Designing a minibinder against glucose-inhibited division protein B

A binder at this site on glucose-inhibited division protein B from Hujiaoplasma nucleasis must do two chemical jobs at once: satisfy the backbone hydrogen bonds of exposed strands, and cover greasy side chains that lie among charged ones. Every structure and outcome here is computed, and none is measured.

Target sequence: MEFLNRLINLLDVNIHLIHGRAEELGIFNEFDIIMARAVAKLNILVEMALPMLKINGYFVAFKSIHYQEELDQAKHAIELLGGKVEKIINYTLTEDLQHVYILIRKIKHSPKIYPRSFAKIKKSPL

Starting binder, 65 residues: NKEDKKFFKVMLKVAIELVKEMKNEPLKIMLIFREDGDDDYIIIFKSKNKEKVIEALKKLLKELE

Computed backbone of the complex, before any changes:
Amino acid sequence: MEFLNRLINLLDVNIHLIHGRAEELGIFNEFDIIMARAVAKLNILVEMALPMLKINGYFVAFKSIHYQEELDQAKHAIELLGGKVEKIINYTLTEDLQHVYILIRKIKHSPKIYPRSFAKIKKSPL
Amino acid sequence: NKEDKKFFKVMLKVAIELVKEMKNEPLKIMLIFREDGDDDYIIIFKSKNKEKVIEALKKLLKELE
């Protein structure tokens, strides 16, 4: 039996698996914590995630140690979508490789026009 | 793969720490895995009780060992 299916059956916690595009879920102001591992620029990731967060919810983005350029490029998108970078934490995934996670808190509502369609986000990131 | 498993463990540990630090009870958590394709694998945890969310995350972490 699949590991996740067994866990679903044993706990008082609803676990749902979705295969699709997060930007297309039609979810707004609902989640307390969103975490992403993705091969996408941070400005794309925040447009995906911040609209789905409640105020005071957190988005966690996992990035390489070379995150600073992506973060600078995403600053406008983060502010526009109602987010604020709260912490940047170094961690070690393997013995010699350091990574970071970026903790972004939602402090204001995202404008309702976001997220734009997946195609628009990919073609013309904020 | 083994690197993905290690990374998933880090995500779970960070989620546990965040749930413990939040003043409001977190009821809903989403984990998103976007690979080179355009599709996501999404795991959603919903619970009315943060201790049960922490318990579920810890059990999932233990199963990955």

The binder's first helix lies against target M35, F62 and their neighbors. Its first strand pairs with the target around I33 to R37, its second strand pairs along target N14 to G20, and its second helix meets target F3, L7 and L11. Mutations always refer to the binder, and each variant is built on and compared with the best design so far.

Problem: What does M30E+R34Y+L60I do to the starting design?

Solution: It underperforms in silico and is dropped. On the first strand, E30 loses methionine's packing with target I34 and M52, and Y34 gives up a salt bridge to target E23 and a backbone bond to target V39. I60 still touches target L7. Either strand mutation could plausibly be responsible.

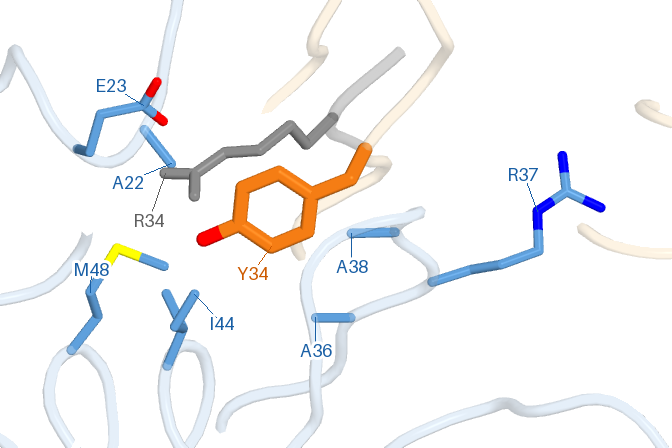
R34Y near target E23, R37 and A38, with the old side chain gray, the new one orange and target residues blue. These views use one predicted model apiece and draw its polar contacts as dashes; the text follows the consensus of the predictions, so the two can differ.

Problem: How does V14A+S47K fare?

Solution: Computed binding is essentially unchanged. In the first helix, A14 keeps target Y101 but no longer reaches target M35 or F62, while position 47 stays peripheral. New contacts from binder F8 to target F3 and L7 may compensate.

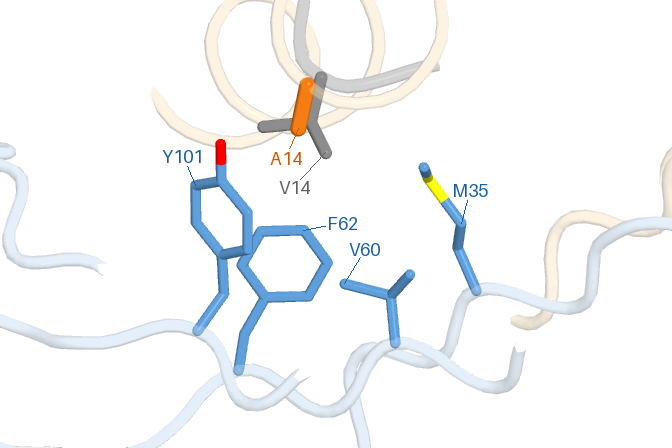
V14A with target M35, V60, F62 and Y101.

Problem: What about E25Q+I44T, in a loop and the second strand?

Solution: The pair is predicted to be tolerated, without gain. Position 25 had little contact to lose. Threonine, branched like isoleucine and comfortable in strands, preserves the backbone bond to target H16 and the packing on target F31.

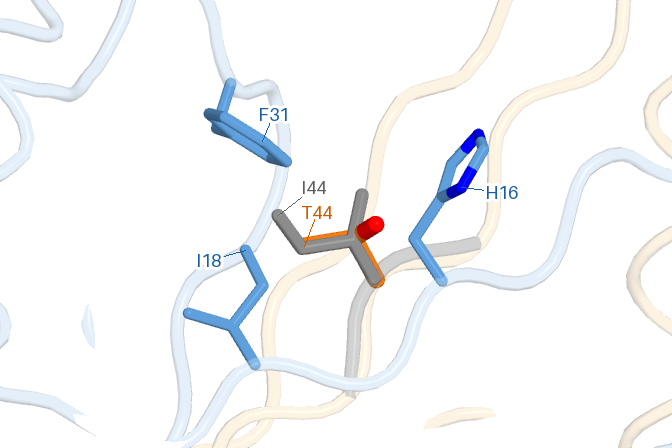
I44T with target H16, I18 and F31.

Problem: Does D4E+V14I+M22Y shift the prediction?

Solution: Not appreciably. E4 loses the salt bridge to target R37, and I14 keeps valine's partners. In the loop after the first helix, Y22 trades packing on target I33 for a hydrogen bond to target D32. Gains and losses may cancel.

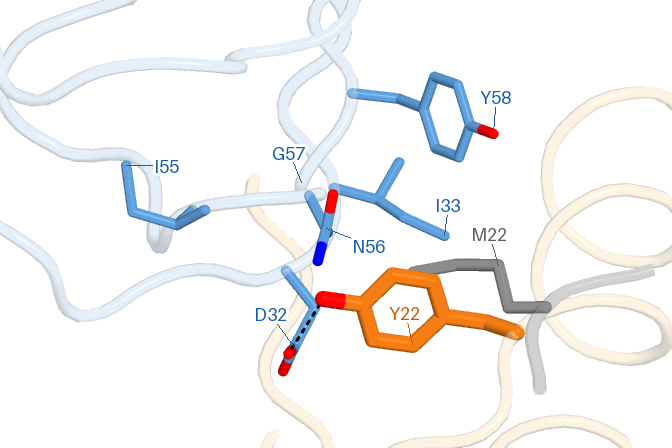
M22Y with target D32, I33 and Y58.

Problem: What follows from L18I+E35A+V53I?

Solution: The calculation has no clear preference. In the first helix, I18 holds target I33 but loses target L103, and positions 35 and 53 make no lasting contact.

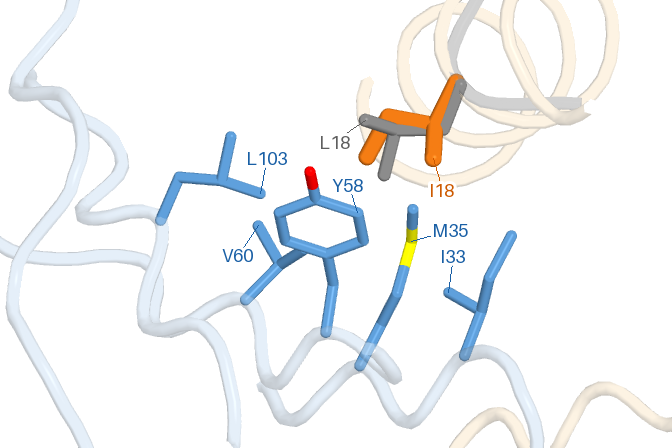
L18I with target I33, Y58 and L103.

Problem: How does the binder respond to E3P+I29F?

Solution: Predicted binding stays level. P3 sits clear of the target, while the ring of F29 on the first strand adds target M35 to the existing contact with target I33. More hydrophobic contact does not automatically help.

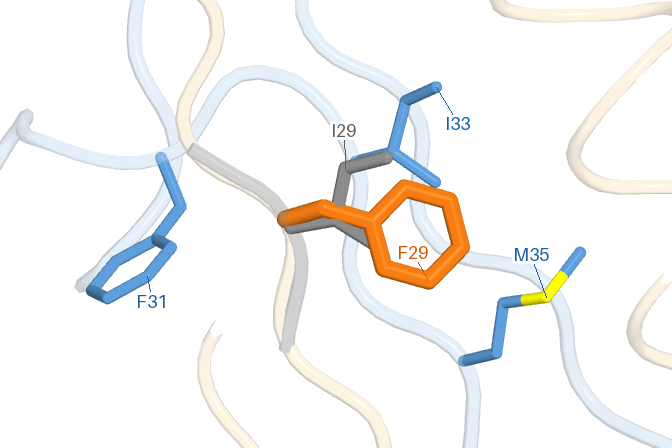
I29F with target F31, I33 and M35.

Problem: What happens with F7H+E35Q?

Solution: It is predicted to be neutral. Early in the first helix, F7 rests against target R37, F62 and L93. The more polar H7 loses target F62 but hydrogen-bonds to target R37. Position 35 still only grazes target V39.

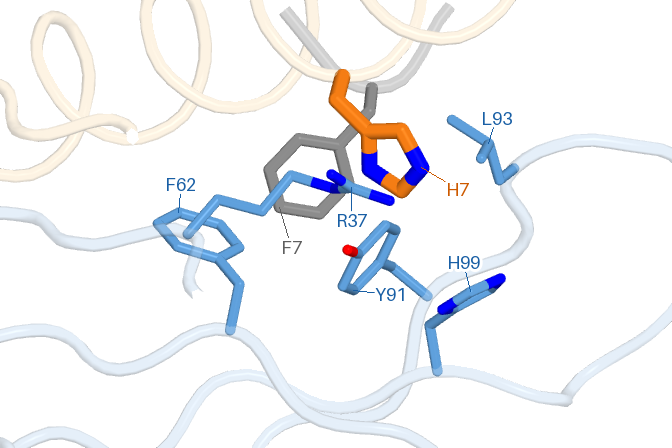
F7H with target R37, F62 and L93.

Problem: And with F7W+P26N+I42V?

Solution: This variant ties with the start in silico. The larger W7 adds target Y91 and H99, while the shorter V42 loses packing on target I18 and A22 but keeps its backbone bond. N26 only brushes target D32. None of the mutations so far is retained.

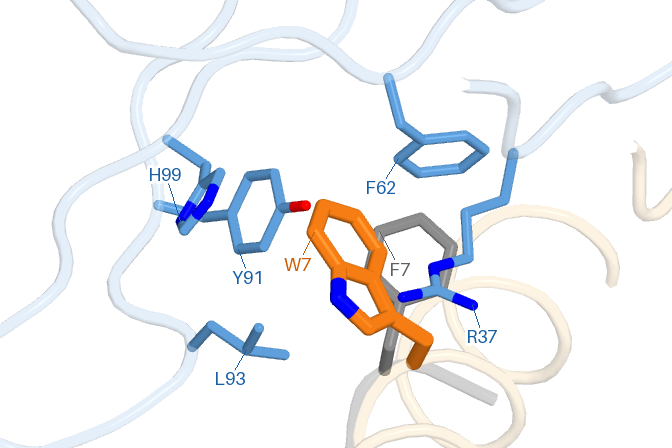
F7W with target R37, F62, Y91, L93 and H99.

Problem: Where does F7A+P26R lead?

Solution: It outperforms the start in silico and becomes the best design so far. A7 keeps only target R37, and R26 makes less contact with target D32 than proline did. The contacts do not explain the gain, though a ring at position 7 appears dispensable.

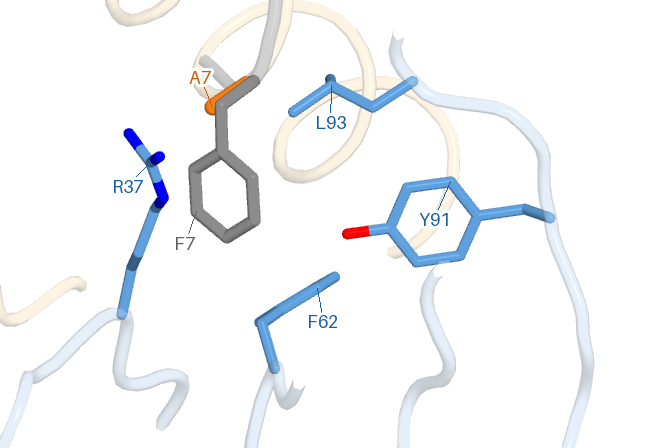
F7A with target R37, F62, Y91 and L93.

Problem: What is the effect of adding D4E+R26K+L31K?

Solution: It is predicted to be severely damaging and is discarded. E4 loses the salt bridge to target R37, and K26 remains marginal. K31 still lies against target M35, but brings a charge where leucine offered only hydrocarbon. Since D4E appeared in a tolerated variant earlier, burying this lysine is the likeliest cause, although it is not tested alone.

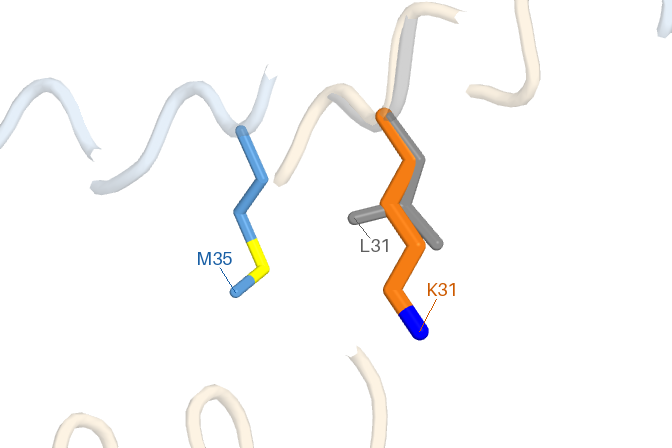
L31K with target M35.

Problem: How does E3I+A7G+K46E compare?

Solution: Computed binding goes up, and all three mutations are carried forward. I3 loses contact with target T94, and G7 hardly meets target R37 or L93. On the second strand, E46 keeps the backbone bond to target N14 but sheds packing on target H16. These thinner contacts offer no clear explanation.

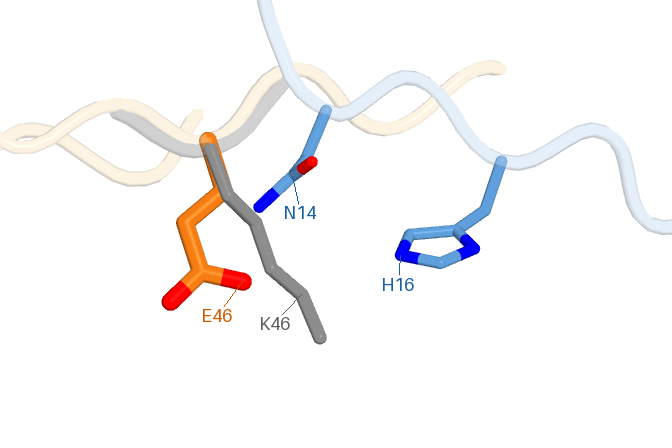
K46E with target N14 and H16.

Problem: What does A15Q+M30Y bring?

Solution: It is strongly disfavored by the calculation and is set aside. Q15 puts a longer, polar side chain against target M35, where alanine sat. Y30 keeps methionine's partners and adds target A22 and L25, while binder I32 loses target M48. Crowding, or burial of either polar group, could be the cost.

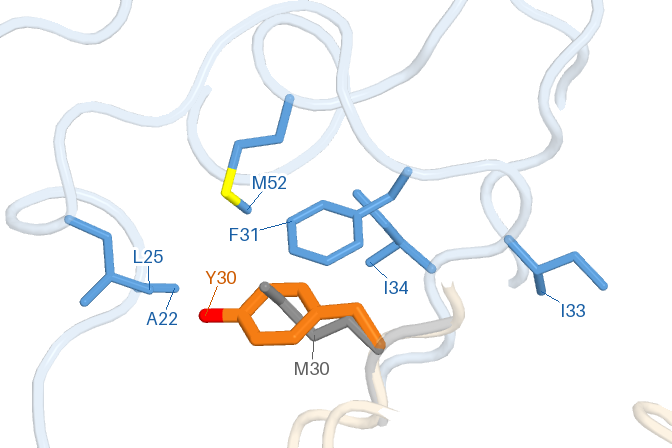
M30Y with target A22, L25, F31, I34 and M52.

Problem: What happens with R26H+M30F?

Solution: Computed binding holds steady, so the best design so far stands. H26 stays at the fringe, and F30 packs on target L25, F31, I34 and M52. A ring evidently can fit here, which suggests that the previous variant suffered from the tyrosine hydroxyl or from Q15.

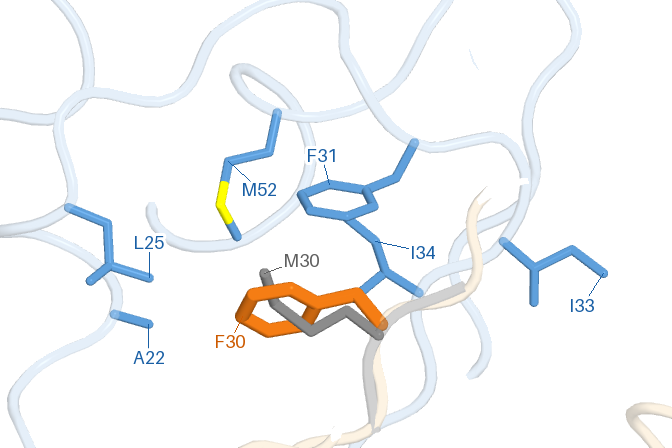
M30F with target L25, F31, I34 and M52.

Problem: How does the first helix take F8L+M11F?

Solution: The pair is predicted to be tolerated but no better, and is not kept. F11 retains target M35, R37 and F62 and adds target A36, while binder V10 loses target F62. L8 makes scant contact. Position 11 seems to accept either hydrophobic shape.

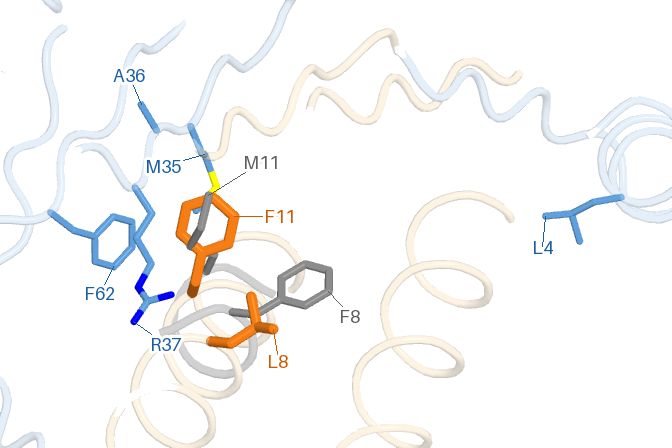
M11F and F8L with target L4, M35, R37 and F62.

Problem: What does L27M+I29V do on the first strand?

Solution: It is predicted to improve binding, and both mutations are kept. M27 still touches target D32, and V29 target I33. The shifts lie elsewhere: binder M11 gains target A36, L18 and M22 gain target Y58, and L18 leaves target L103. The first helix may be settling differently beside the altered strand.

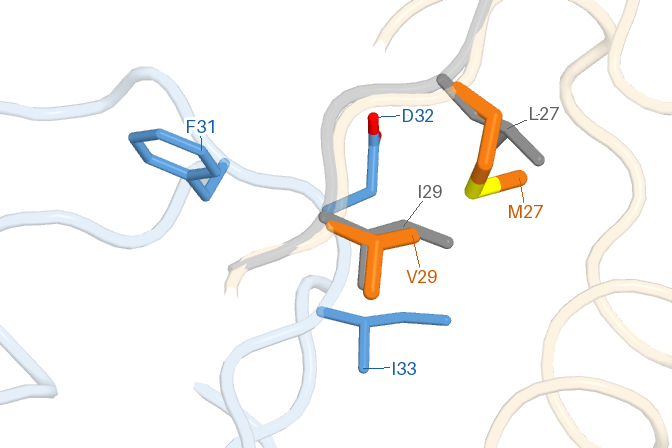
I29V and L27M with target F31, D32 and I33.

Problem: How does K6M+V53I turn out?

Solution: It performs about equally in silico and is not adopted. In the first helix, M6 packs on target L93 and T94, which lysine only skimmed, but binder V10 loses target F62. I53 has no persistent partner.

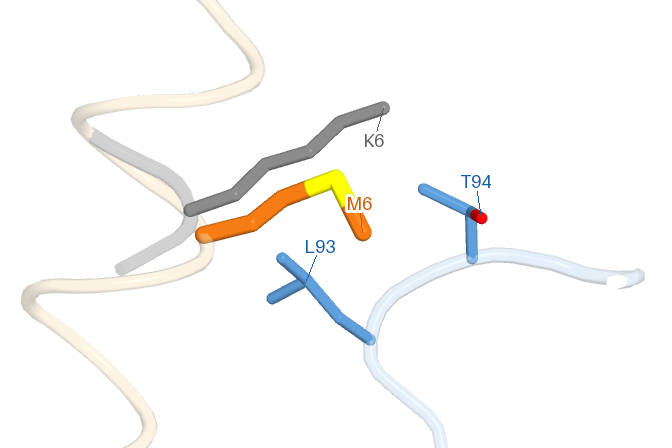
K6M with target L93 and T94.

The overall best design is E3I+F7G+P26R+L27M+I29V+K46E. It far outperforms the start in silico, and its interface is predicted with confidence.

Final binder: NKIDKKGFKVMLKVAIELVKEMKNERMKVMLIFREDGDDDYIIIFESKNKEKVIEALKKLLKELE

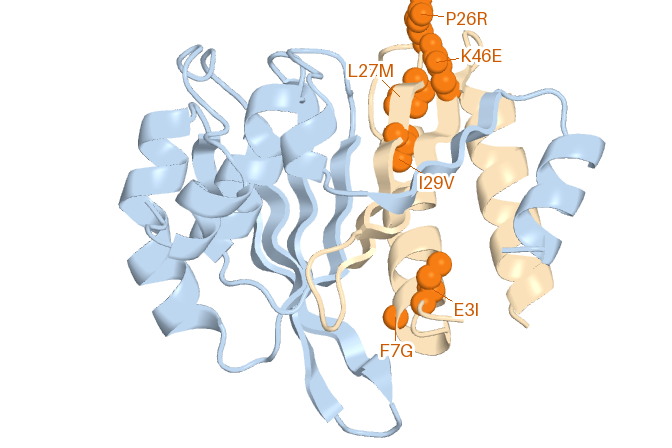
The final complex, with the target pale blue, the binder pale orange and side chains that differ from the start as orange spheres.

What the predictions favor is a binder that pairs backbone with both target strands, through positions 28, 30, 32 and 34 on one side and 40, 42, 44 and 46 on the other. Hydrophobic side chains carry much of the remaining interface. Methionine or phenylalanine suits position 30, against target F31, I34 and M52, with I32 beside target M48. Binder M11, V14, A15 and L31 surround target M35, while L18, M22 and V29 cover target I33, and L60 meets the target's first helix.

The best design also keeps salt bridges from binder D4 to target R37, K28 to target E30, R34 to target E23, D38 to target R21 and K122, and K52 to target D12, though none is tested alone. Alanine or glycine at position 7, and methionine at 27 with valine at 29, appear in the favored variants, always alongside other mutations.

The predictions argue against charged or polar side chains at positions 15, 30 and 31, and against giving up R34, with the caution that each of these changes came in combination. Simply adding bulk to gain contacts brings no predicted benefit in these variants.